User: How can a small protein grip a surface where leucines and prolines lie among polar and charged groups? My target is the metal-binding domain-containing protein of the mycothiol-dependent maleylpyruvate isomerase type, from Actinomycetes.

Target: MEIFDALDGAVTSTAGIIKTVRPDQLDATTPCTQWDVRTLLNHLVGTLWLGEALFTDSAPRHPMPPGGLPGTDLVGDDPATAYATASAALLAAARVGDTLTRLHTTPLGDMPGPALAGLTTLDILVHGWDLATATGQPTVLDEDLASHVLAFAGQAITDDFRGTAIGPALPVAATAPVTDRLVGFLGRQP

Starting 63-residue minibinder: MTKEERLKKIKKALDKLKKFKEKKGKSPTTDYMAYYFLYQFYDLPIEDLTEEELKLFEEYLKE

The two are predicted to dock like this:
Amino acid sequence: MEIFDALDGAVTSTAGIIKTVRPDQLDATTPCTQWDVRTLLNHLVGTLWLGEALFTDSAPRHPMPPGGLPGTDLVGDDPATAYATASAALLAAARVGDTLTRLHTTPLGDMPGPALAGLTTLDILVHGWDLATATGQPTVLDEDLASHVLAFAGQAITDDFRGTAIGPALPVAATAPVTDRLVGFLGRQP
Amino acid sequence: MTKEERLKKIKKALDKLKKFKEKKGKSPTTDYMAYYFLYQFYDLPIEDLTEEELKLFEEYLKE
């Protein structure tokens, strides 16, 4: 699976899930145990704008107030439109010029374009799974996409990333569905 | 997480953020990215920082 096809696939997968989130579900808890659905949606949209800025080596177009994600309202009354706007900007930024051959300055350090694209794809896809879980939607991800992201995560996610948001890997059978193996690797209970 | 493990975690995060700011330049946007990065990747929301941790972050912001 090509890098940009995986990114497009993750964006599309999570867009479908967000379109089905109802307003009465915004206070539901998620697998990110300190975040309700609204907080996770705001985090995800913020991450998309951050990703755009990192791919373009620029300042984010949506400066957010201090105080962290719980005090941020990027989604307002229309999470689907907020997500669609931010994800379109991210996808456009990722495809500009030579982004895959450049080194990008990130808060995690200098990062090759493929690694930045892989982390962005992982974040979008797995938070889509978190939202589906929290809202009672089907949680089975596309098999080829989940396999691509799991292979990337196995190479990229070190113990330094593990804590509350990505906990210790959970045991999942090697014969389990790839979705379960992916989210278990990222500290989530399938 | 122990107090010592948290302090190690914020110092490690701040070291990465200092390198990022050195390359991008100090601005309100890079300060905002530091708030976001602490929350997202280190699970250190600013409202949960201890007095000692907040001092470290305030020193980072002044630089």

Reply: It has to cover nonpolar surface without stranding polar groups away from water. The starting design has no reliably predicted binding position. All structures and effects here are computed, and none is confirmed by experiment.

User: Would you estimate that mutating binder Gln40 to Asn strengthens, weakens or preserves binding?

Reply: Roughly preserves it, by this prediction. The amide side chain in helix 2 gets shorter, and the binder's placement stays uncertain. Gln40 is kept.

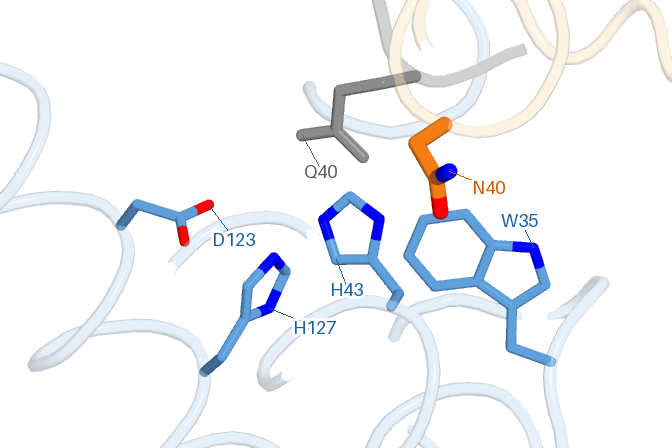
Gln40 to Asn, with the old side chain gray, the new one orange, and target Trp35, His43, Asp123 and His127 blue. Only one of the repeated predictions is pictured each time, with dashes for its possible hydrogen bonds; the discussion ignores those that don't recur across predictions.

User: Is binding gained or reduced with Lys24 to Pro?

Reply: Reduced, in the prediction. Neither version docks convincingly, so contacts cannot explain it, though proline may disturb helix 1. Lys24 stays.

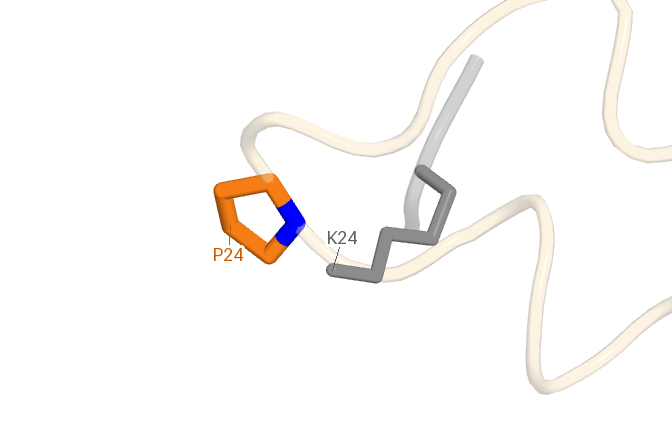
Lys24 to Pro, with the old binder overlaid on the new pose.

User: Is Asp43 to Val enhancing, neutral or detrimental for affinity?

Reply: Neutral, as modelled. The valine, in a binder loop, only grazes target Thr164, and the starting design remains the best so far.

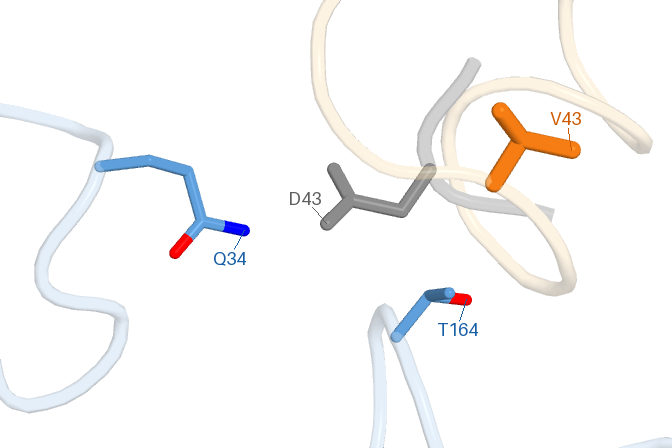
Asp43 to Val, with target Gln34 and Thr164.

User: What is your estimate for Phe20 to Pro?

Reply: It weakens predicted binding. There are no dependable contacts to compare, but helix 1 loses an aromatic ring and a backbone hydrogen bond donor. Phe20 stays.

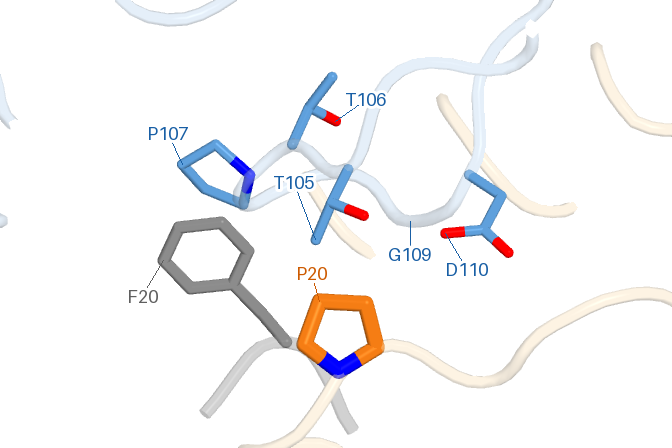
Phe20 to Pro, with target Thr105, Thr106, Pro107 and Asp110.

User: Is binding gained or reduced with Phe20 to Asn plus Tyr35 to Trp?

Reply: Reduced, as computed, so neither is kept. The placement is still unresolved, and either mutation could be responsible.

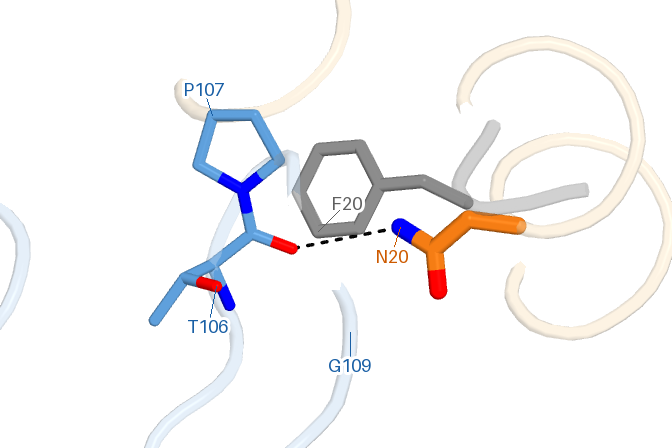
Phe20 to Asn near target Thr106, Pro107 and Gly109, with the old binder overlaid on the new pose.

User: How would you classify Phe37 to Ile with Phe41 to Glu?

Reply: Detrimental, by prediction. Helix 2 loses two aromatic rings and gains a charge, but without a credible complex the cause stays open. Both phenylalanines remain.

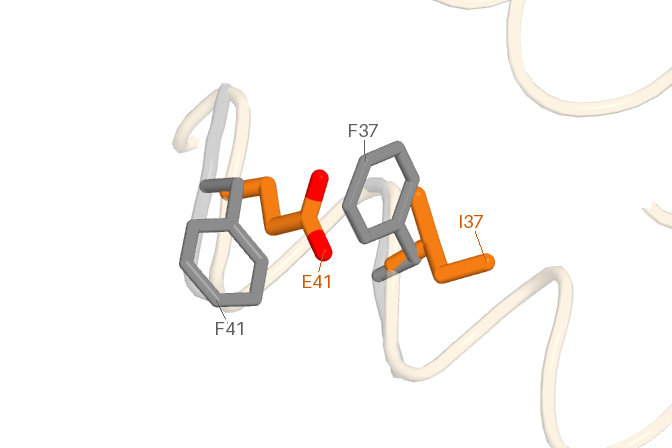
Phe37 to Ile and Phe41 to Glu, with the old binder overlaid on the new pose.

User: Does Gln40 to Leu strengthen, weaken or preserve binding?

Reply: Strengthens it greatly, by this prediction. The binder now takes a defined position, with Leu40 against His43, Gly46, Thr47 and Leu50 on a target helix. Glycine's lack of a side chain probably leaves a hollow that suits nonpolar leucine better than the amides of glutamine or asparagine. This variant becomes the best design so far.

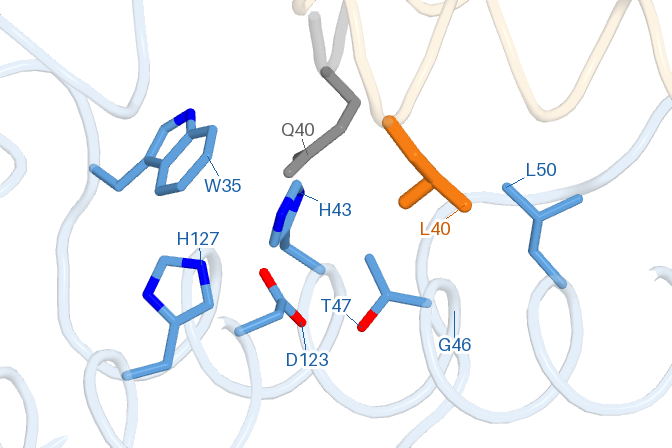
Gln40 to Leu, with target His43, Gly46, Thr47 and Leu50.

User: Is binding gained or reduced with Tyr39 to Trp?

Reply: Gained, as modelled. In helix 2, tyrosine meets only target Thr72, whereas tryptophan also reaches Asn42, Gly46 and Leu74. Its larger ring seems to bridge the target's helix and loop. Elsewhere, binder Tyr32 gains contact with target Pro60 and binder Tyr35 hydrogen-bonds to the backbone of target Pro70, while binder Lys23 stops resting against target Asp110. Trp39 is carried forward.

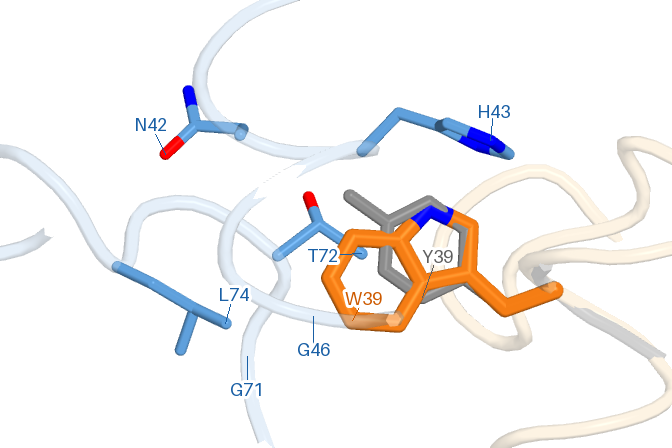
Tyr39 to Trp, with target Asn42, Gly46, Thr72 and Leu74.

User: Is Trp39 to Phe enhancing, neutral or detrimental?

Reply: Strongly detrimental to predicted affinity. The binder no longer docks reliably. Phenylalanine lacks both tryptophan's reach and the polar group that tryptophan and tyrosine each carry, so aromatic character alone appears insufficient. Trp39 stays.

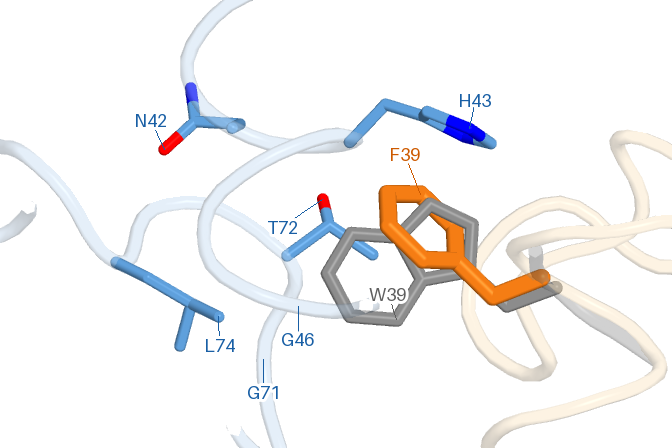
Trp39 to Phe, overlaid on the earlier pose beside target Asn42, Gly46, Thr72 and Leu74.

User: What do you estimate for Phe20 to Tyr together with Tyr32 to Leu?

Reply: The pair strengthens computed binding. Tyr20 keeps phenylalanine's contacts with target Thr105, Thr106 and Pro107. In helix 2, Leu32 retains target Pro60 and exchanges Ala59 for Pro70, plausibly fitting well between the nonpolar proline rings. Binder Met33 also trades target Ala53 for Pro107. Neither mutation can be credited alone, and both join the best design so far.

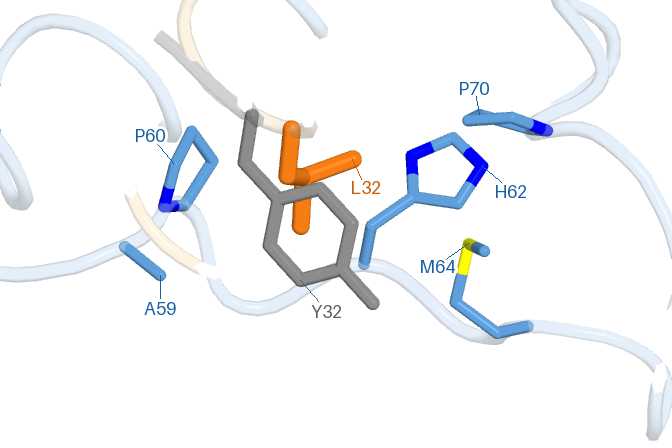
Tyr32 to Leu, with target Ala59, Pro60 and Pro70.

User: Is binding gained or reduced with Lys62 to Asn?

Reply: Neither; the prediction is about unchanged. This helix 3 position makes no lasting target contact with either residue. Lys62 stays.

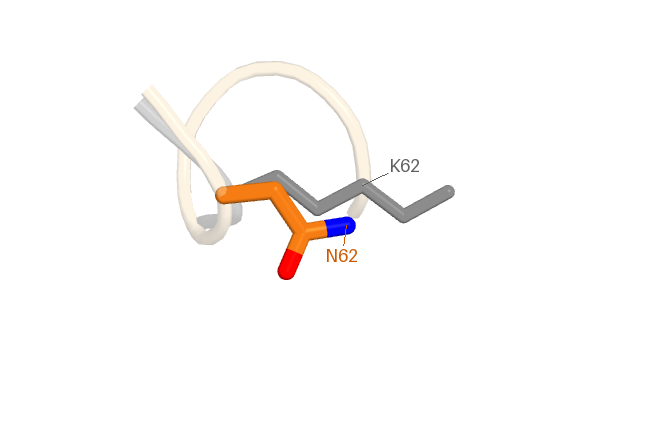
Lys62 to Asn, with no target residue close enough to draw.

User: How would you classify Ile10 to Leu plus Lys16 to Leu?

Reply: Strongly detrimental, as modelled. Beforehand, Ile10 has no persistent target contact and Lys16 just brushes target Pro107 and Leu108; afterwards, the whole placement is uncertain. Such light contacts do not explain the loss, though helix 1 might sit differently within the binder. Both mutations are dropped.

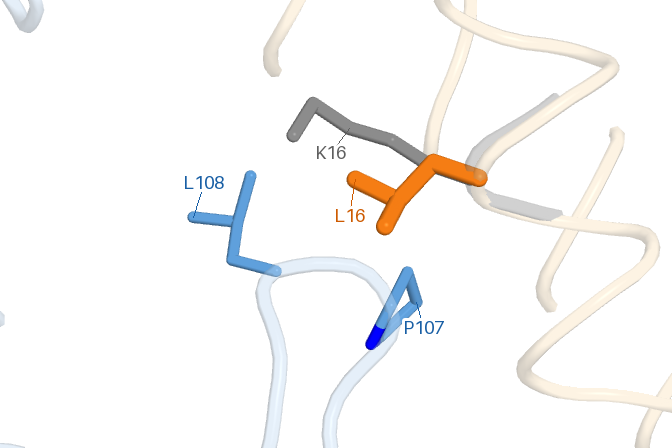
Lys16 to Leu, overlaid on the earlier pose beside target Pro107 and Leu108.

User: Does Tyr35 to Asp strengthen, weaken or preserve binding?

Reply: Weakens it greatly, by this prediction. The helix 2 tyrosine lies against target Leu69 and Pro70, while aspartate makes no stable contact, probably being too short and polar for that patch. Binder Phe41 also loses target Leu50, and binder Glu47 loses target Thr72. New contacts from binder Met33 to target Ala53 and binder Trp39 to target Leu69 do not compensate. Tyr35 stays.

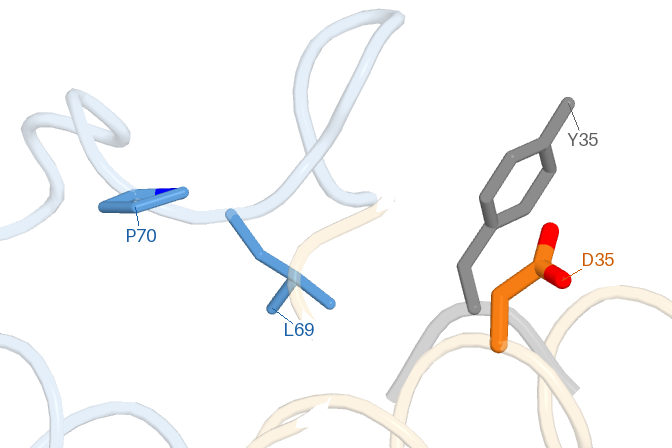
Tyr35 to Asp, with target Leu69 and Pro70.

User: Is binding gained or reduced with Glu47 to Met?

Reply: Neither; it is expected to be about the same. The loop glutamate hydrogen-bonds to the backbone and side chain of target Thr72. Methionine touches Thr72 without those bonds, and binder Tyr36 loses contact with target Gly46. The bonds may add little because water competes for them. Glu47 is retained.

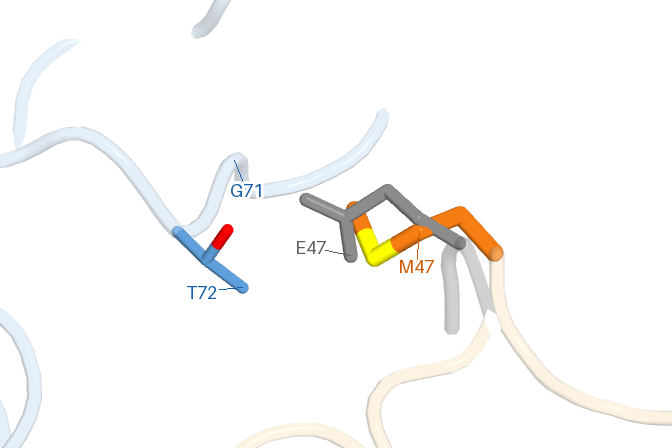
Glu47 to Met, with target Gly71 and Thr72.

User: Is Phe37 to Asp enhancing, neutral or detrimental?

Reply: Strongly detrimental to computed affinity. From helix 2, phenylalanine covers target Pro107 and Leu108; with aspartate, no dependable complex emerges. A short, charged side chain probably suits that nonpolar loop surface poorly. Phe37 stays.

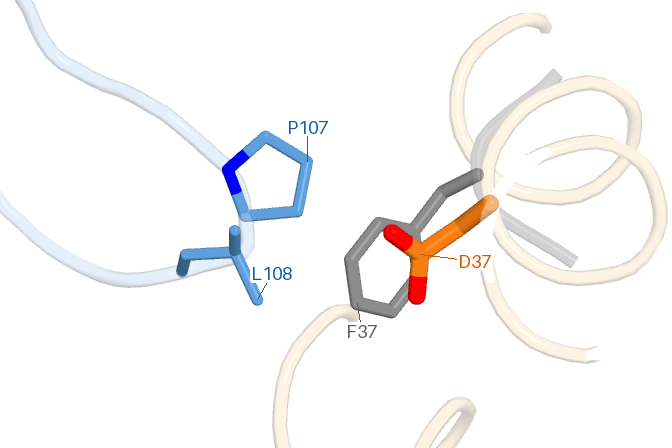
Phe37 to Asp, overlaid on the earlier pose beside target Pro107 and Leu108.

User: Which design is best overall, and what does this target want?

Reply: The best carries Gln40 to Leu, Tyr39 to Trp, Phe20 to Tyr and Tyr32 to Leu. It is predicted to bind far better than the start, with a confidently modelled interface.

Final sequence: MTKEERLKKIKKALDKLKKYKEKKGKSPTTDLMAYYFLWLFYDLPIEDLTEEELKLFEEYLKE

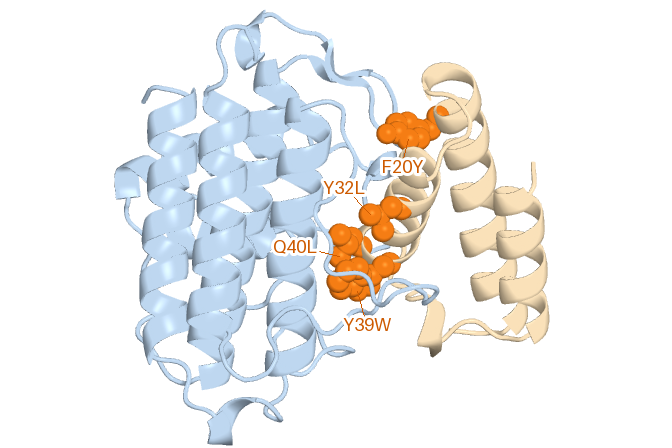
The final complex, with the target pale blue, the binder pale orange and the mutated side chains as orange spheres.

The predictions favor a broad nonpolar and aromatic face on binder helix 2. The clearest preferences are leucine at 40, against the target helix around Gly46, and tryptophan at 39, reaching across to target Thr72 and Leu74. Binder Tyr35 and Phe37 each cover a leucine and proline pair on the target and appear to need bulky, uncharged side chains.

Binder Tyr20 and Leu32, favored as a pair, also lie against target prolines. Binder Met33, Tyr36 and Phe41 surround target Leu50, though no variant tests them individually. There is some freedom at binder positions 47 and 62.

The predictions argue against aspartate at binder positions 35 or 37, phenylalanine at 39, and leucines at 10 and 16 together. More tentatively, they also disfavor proline at 20 or 24 in helix 1.